# Designing a minibinder against the phosphocarrier protein NPr

How can one small protein complement a surface that is both greasy and charged? This site on NPr, a phosphocarrier protein from Sphingomonadaceae, sets methionines and other nonpolar side chains beside arginines, a histidine and a serine. A 92-residue helical minibinder has to accommodate both kinds of chemistry.

Target sequence: MTVSRTVEVTNRRGLHARASAKFVTLASGQPAPVKVAKGDSEVIGTSIMGLMMLGAAKGDHITISADGEQAEHVVEAMCALVEGKFGED

Starting binder: SLKEKRRVKRKQKRIFKKAKKKLKKQKTVKDLIAMAKKLFAALLPGDIAGKFAKDLDGLAGESYSSVLRKILIHLKPRIKEVVEEAAEAANQ

Here is the predicted structure of the unmutated complex.
């Protein structure tokens, strides 16, 4: 079962290098693979180059998705990181 | 100030142009990736640079032009970020 949720990026610097690294670290610890989309682009949530390429700025929306039995837990954890502004600001 | 923001932008452009010139001197995809690793090691914290370097290795099967383009797409915004952070620190 695929779970997805769209969240707004609200930290001042958006999905810059440090925020992307925090996302990658959390995603790497999840029991299911994470995917992140913005517009027509979709990247693997464990790719720091991919996340930085999305160029998600403050005010942008990204869609986080995962598959499988634990997908809801995974998506919720990843969205909480984004909603918490990656611990910035 | 507007004067300070324009100075920061000129510095970003100068650094990017120099880095782009270094990349374009590389003859092969392997050498492009090696130069990119050096550039990003200077621009990223060590743990982040390590993760980025692994992703750069994944480009080895692509054409020279594709690899160069992808390196430049990441390089420009990171230089912008680093120069802005340094300018903010100098104003403290």
């Amino acid at each position: 079962m695929t779970v997805s949720r769209t969240v707004e990026v609200t930290n001042r610097r958006g999905l810059h290098a440090r925020a992307s690294a925090k996302f990658v670290t959390l995603a790497s610890g999840q029991p299911a693979p994470v995917k992140v989309a913005k517009g027509d682009s979709e990247v693997i949530g464990t790719s720091i180059m991919g996340l930085m390429m999305l160029g998600a700025a403050k005010g942008d929306h990204i869609t986080i998705s995962a598959d499988g039995e634990q997908a809801e837990h995974v998506v919720e954890a990843m969205c909480a990181l984004v909603e918490g502004k990656f611990g910035e600001d | 100030s507007l004067k300070e923001k324009r100075r920061v932008k000129r510095k970003q452009k100068r650094i990017f142009k120099k880095a782009k010139k270094k990349l374009k001197k590389q003859k092969t995809v392997k050498d492009l990736i090696a130069m990119a690793k050096k550039l990003f090691a200077a621009l990223l914290p060590g743990d982040i640079a390590g993760k980025f370097a692994k992703d750069l290795d994944g480009l080895a099967g692509e054409s020279y032009s594709s690899v160069l383009r992808k390196i430049l797409i990441h390089l420009k915004p990171r230089i912008k970020e680093v120069v802005e952070e340094a300018a903010e620190a100098a104003n403290q």

All structures and effects on binding described here are computed, not measured. Each step makes a mutation in the incumbent, the best binder so far.

## Step 1: F52G

Problem: Binder F52, in helix 3, rests against target I48, M49 and M52. What happens when glycine replaces it?

Solution: Predicted binding is weaker, and the starting design stays. The variant cannot be placed reliably on the target, suggesting that the ring helps anchor it.

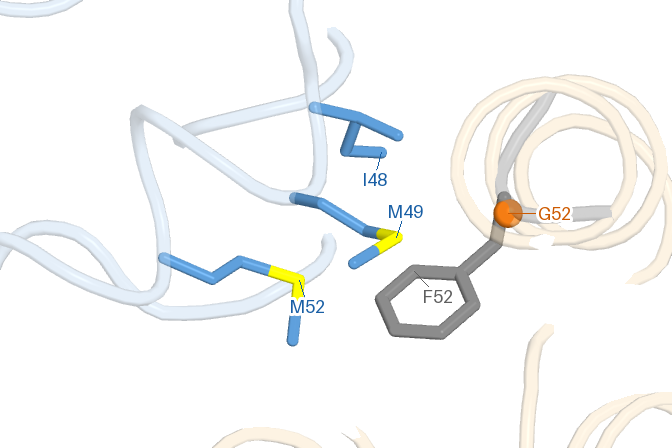
F52G laid onto the earlier pose, with the old side chain gray, the new residue orange and target I48, M49 and M52 blue. Dashes in these pictures mark polar contacts in a single prediction; a bond that most other predictions lack is treated as absent in the text.

## Step 2: H74V

Problem: Binder H74, in helix 4, touches target M49, M52 and M53. How does valine fare there?

Solution: It comes out far ahead in the prediction and becomes the incumbent. Valine meets the same methionines, which probably prefer a compact hydrocarbon to a polar ring. Nearby contacts shift too, with binder L59 reaching target M49.

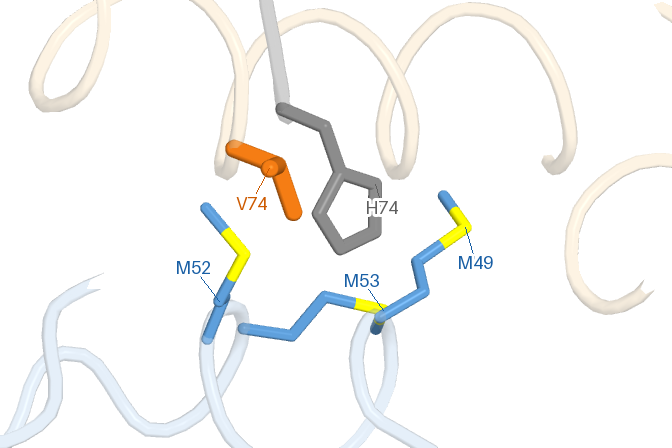
H74V beside target M49, M52 and M53.

## Step 3: F52H

Problem: Binder F52 now lies against target M49 and M52. What does a histidine ring do in its place?

Solution: The variant is predicted to bind far worse, and no dependable pose emerges. A smaller, polar ring seems poorly suited to this greasy patch.

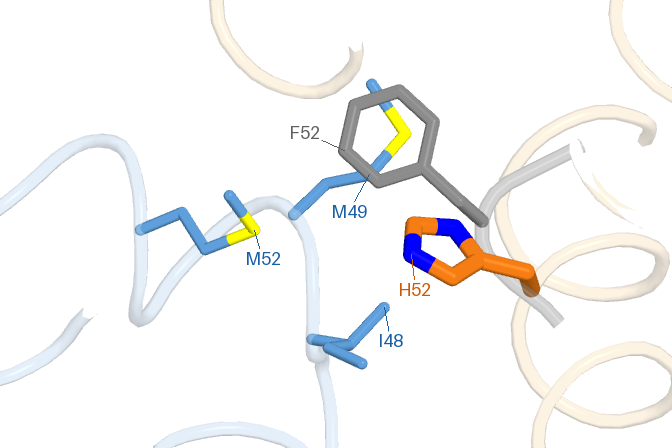
F52H with target I48, M49 and M52.

## Step 4: E85Y

Problem: Binder E85, in helix 4, leans on target R13. How does tyrosine compare?

Solution: The mutation is predicted to be neutral and is not kept. Tyrosine still touches R13 and adds a hydrogen bond to it, perhaps only making up for the lost negative charge.

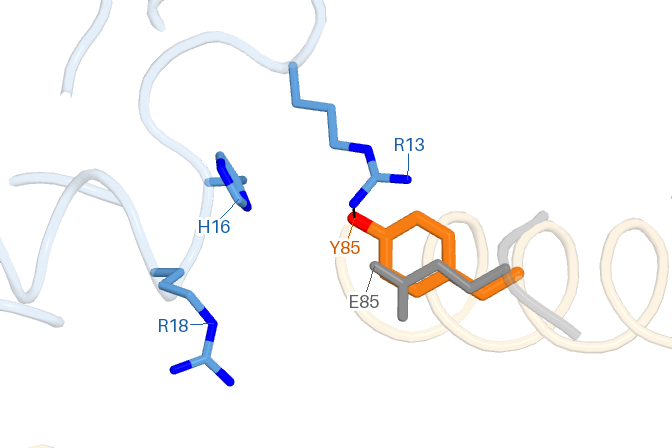
E85Y near target R13, H16 and R18.

## Step 5: K51L

Problem: Binder K51, in helix 3, contacts target I48. What follows from trading it for leucine?

Solution: Predicted binding is stronger, so the incumbent becomes K51L/H74V. Leucine touches target A21 and V24 as well as I48, and binder D55 regains a hydrogen bond to target S47 that it lost in step 2. This nonpolar surface likely favors an uncharged partner.

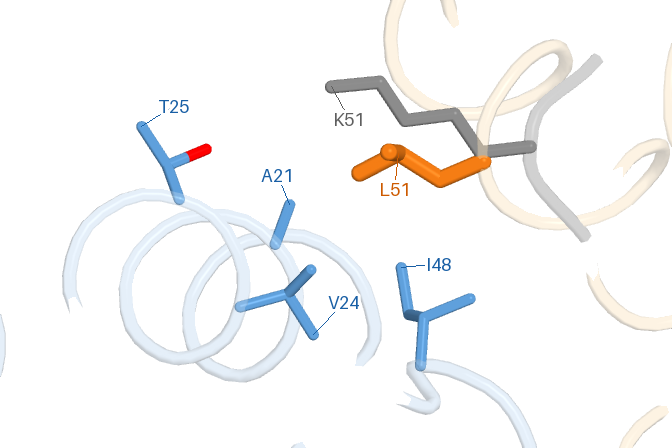
K51L among target A21, V24, T25 and I48.

## Step 6: Q12A

Problem: Binder Q12, in helix 1, has no lasting contact with the target. Does shortening it to alanine matter?

Solution: The two designs come out about level in the prediction, and the incumbent stays. Alanine does not engage the target either.

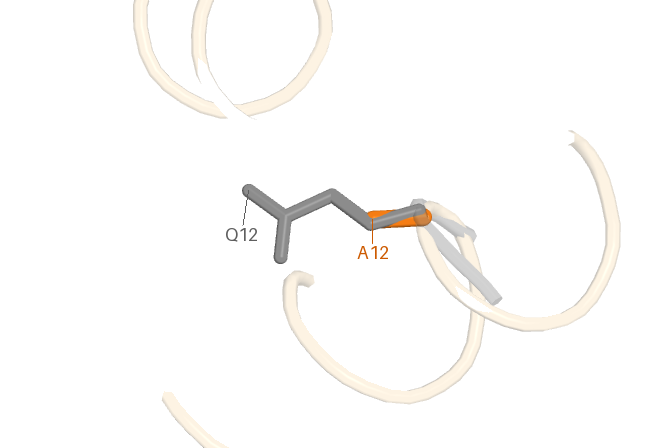
Q12A, with no target residue close enough to draw.

## Step 7: D55L

Problem: Binder D55, in helix 3, hydrogen-bonds to target S47 and the backbone of target I48 and M49, while touching S47 and M49. How does leucine do here?

Solution: It is far inferior by the score, with no trustworthy placement on the target. Its side chain cannot form those hydrogen bonds, which probably hold the helix in position.

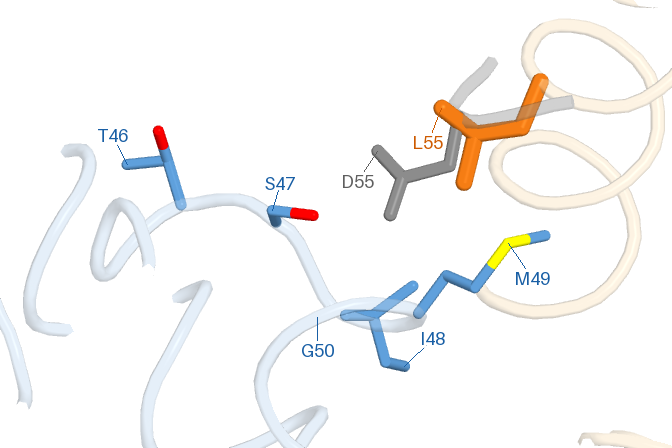
D55L beside target T46 through G50.

## Step 8: E81W

Problem: Binder E81, in helix 4, forms a salt bridge with target R13 and a hydrogen bond to target H16. What does tryptophan bring?

Solution: The variant comes out behind in the prediction. Tryptophan lies against R13 but makes neither polar interaction, and its bulk apparently does not compensate.

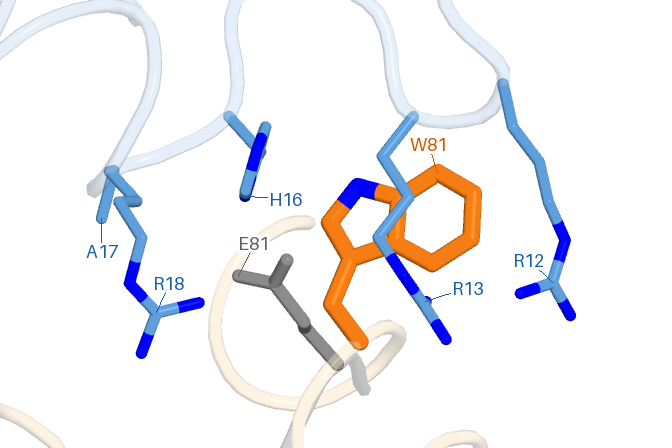
E81W with target R12, R13, H16, A17 and R18.

## Step 9: I73H

Problem: Binder I73, in helix 4, touches target M53. What is the effect of histidine?

Solution: It is predicted to be deleterious. Histidine keeps the contact and even adds a hydrogen bond to the M53 backbone, so the contacts alone do not explain the result.

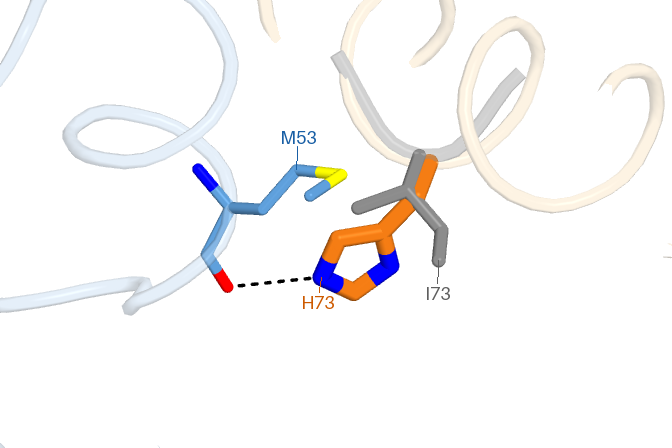
I73H next to target M53.

## Step 10: E81S

Problem: Binder E81 engages target R13 and H16. How does a small, polar serine compare?

Solution: Predicted binding is weaker. Serine loses touch with the target, probably because it is too short. The salt bridges from binder E84 to target R13 and binder E85 to target R18 also disappear.

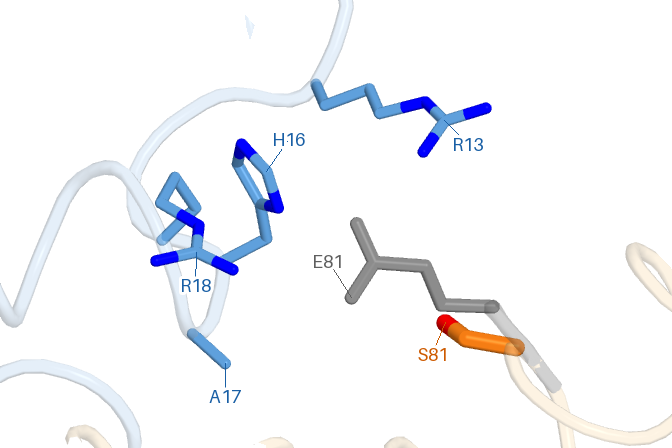
E81S with target R13, H16, A17 and R18.

## Step 11: L51M

Problem: Binder L51 covers target A21, V24 and I48. What changes with methionine?

Solution: Predicted binding is about the same, and leucine stays. Methionine keeps target A21 and I48 but not V24, suggesting that nonpolar character matters more here than exact shape.

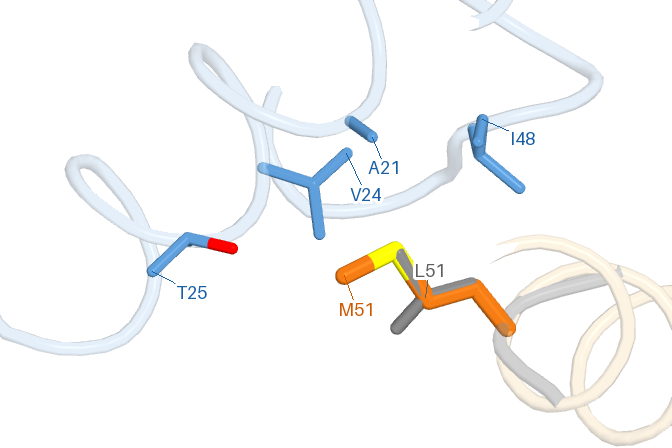
L51M among target A21, V24, T25 and I48.

## Step 12: E84Q

Problem: Binder E84, in helix 4, forms a salt bridge with target R13. What if glutamine removes the charge?

Solution: The variant is roughly equal by the score and is not adopted. The bridge is gone, but other acidic binder residues near R13 may make it dispensable.

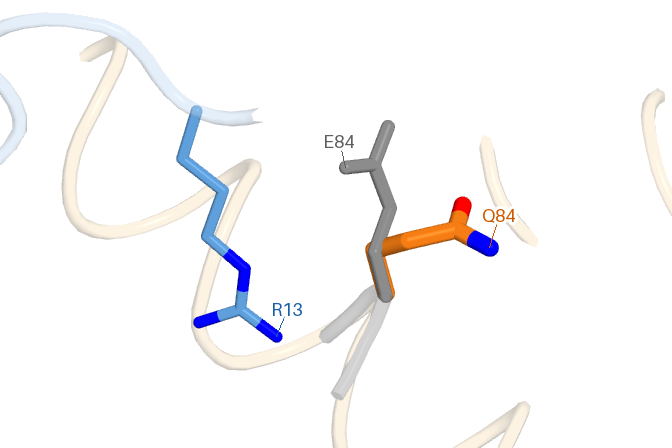
E84Q near target R13.

## Step 13: K70Q

Problem: Binder K70, in helix 4, rests on target M53. How does glutamine fare?

Solution: It is predicted to be neutral, leaving the incumbent in place. Glutamine also touches M53, so this contact seems not to need a charge.

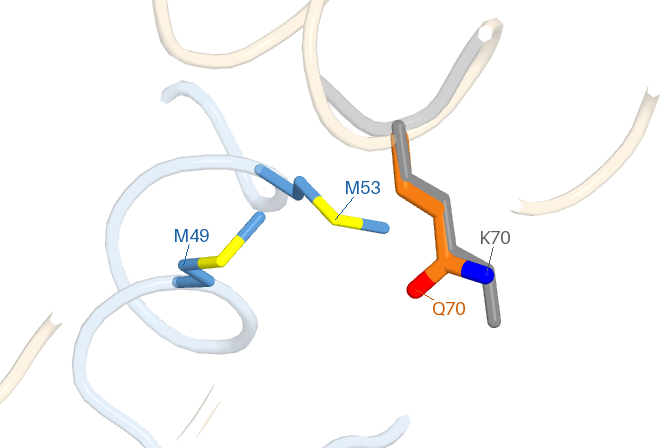
K70Q with target M49 and M53.

## Step 14: F52W

Problem: Binder F52 sits against target I48, M49 and M52. What does the larger ring system of tryptophan do?

Solution: The variant comes out far behind in the prediction. Tryptophan touches the same residues, while binder E81 loses its salt bridge to target R13. The extra bulk may disturb how the binder sits, though the contacts do not establish this.

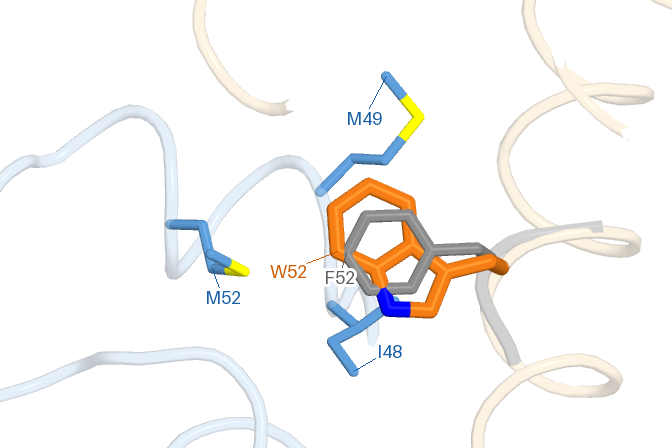
F52W against target I48, M49 and M52.

## Step 15: A60K

Problem: Binder A60, in helix 3, makes no consistent target contact. Does a long, charged lysine change anything?

Solution: Predicted binding is essentially unchanged, and alanine stays. Lysine likewise finds no stable partner on the target.

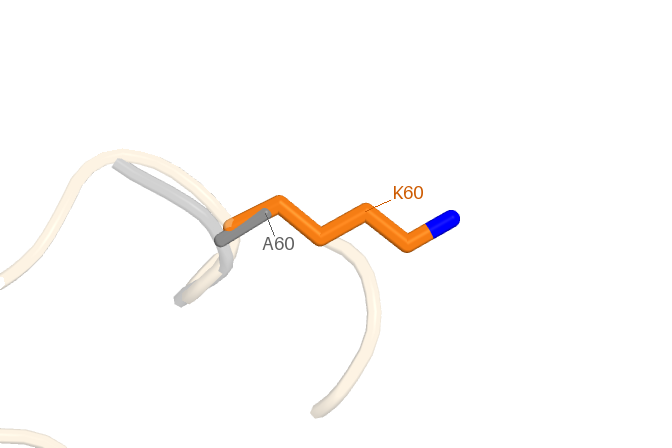
A60K, with no target residue near enough to show.

## Step 16: R78Y

Problem: Binder R78, in helix 4, lies close to target R18. What happens with tyrosine?

Solution: The variant is predicted to bind better, and R78Y joins the incumbent. Tyrosine rests on target A17, while binder E81 trades its salt bridge with target R13 for hydrogen bonds to the backbone of target A17 and R18. Relief of repulsion between the arginines and the new contacts may both contribute.

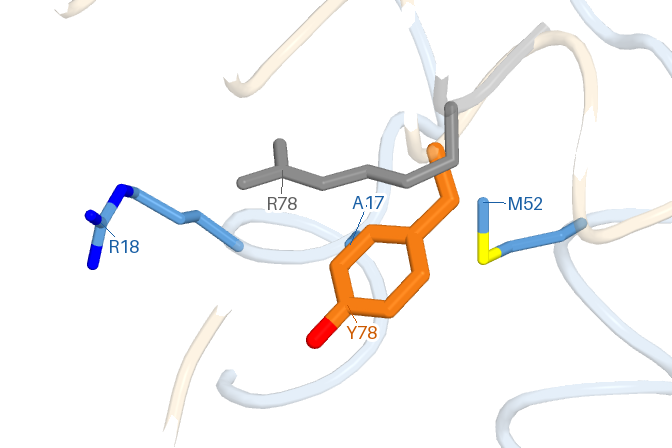
R78Y beside target A17, R18 and M52.

## Step 17: I73K

Problem: Binder I73 still contacts target M53. How does lysine compare?

Solution: It comes out about even in the prediction and is not kept. Lysine preserves the contact, its flexible hydrocarbon stem perhaps standing in for isoleucine more easily than a histidine ring can.

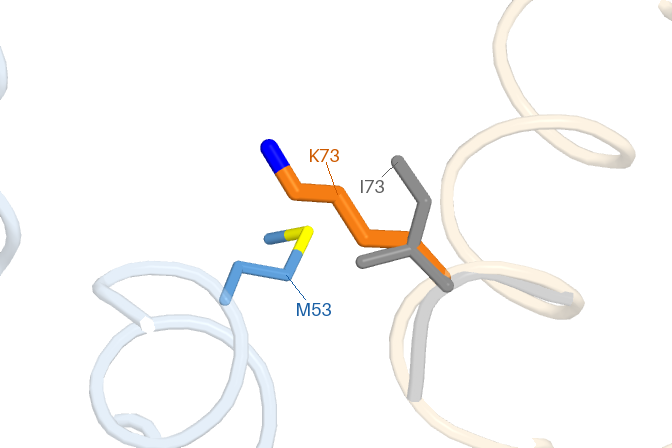
I73K next to target M53.

## Step 18: D55L

Problem: Binder D55 retains its hydrogen bonds to target S47 and the backbone of target I48 and M49. With Y78 now in the binder, what does leucine do?

Solution: Predicted binding is far weaker, and again no reliable pose results. The change at position 78 apparently cannot make up for losing these bonds.

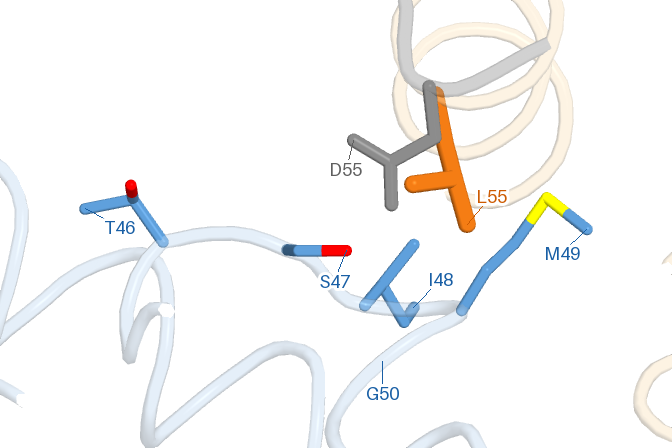
D55L laid onto the earlier pose, beside target T46 through G50.

## What the predictions favor

The best design in the series is K51L/H74V/R78Y. It is predicted to bind far better than the start, with a confidently modelled interface.

Final binder: SLKEKRRVKRKQKRIFKKAKKKLKKQKTVKDLIAMAKKLFAALLPGDIAGLFAKDLDGLAGESYSSVLRKILIVLKPYIKEVVEEAAEAANQ

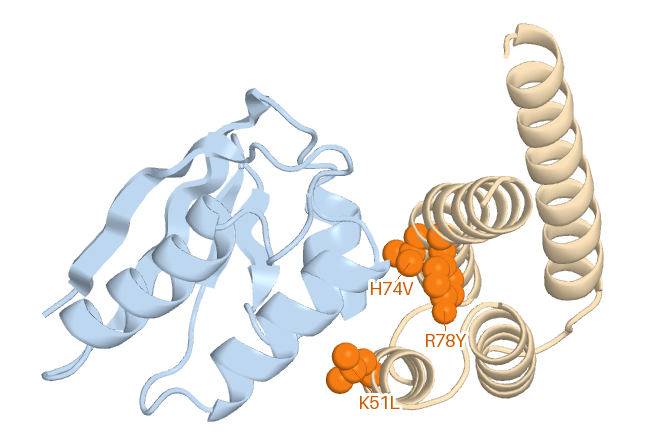
The final complex, with the target pale blue, the binder pale orange and the side chains of K51L/H74V/R78Y as orange spheres.

Over the target's greasy patch, the predictions favor nonpolar side chains of the right size. Binder position 52 needs phenylalanine against target I48, M49 and M52, since glycine, histidine and tryptophan all fall behind. Valine suits position 74 among the methionines, and leucine or methionine suits position 51. Position 73 accepts isoleucine or lysine, but histidine is best avoided.

The polar anchors appear to be binder D55, which bonds to target S47 and the adjoining backbone, and binder E81, which reaches target H16 and the backbone of A17 and R18. The predictions favor keeping both carboxylates, and disfavor leucine at 55 and tryptophan or serine at 81.

Near the target's arginines, tyrosine is favored over arginine at binder position 78. Binder E84, E85 and E88 supply salt bridges, although E84 and E85 each tolerate the uncharged replacement tried. Overall, the predictions favor a snug nonpolar center, acidic anchors on either side, and no positive charge facing target R18.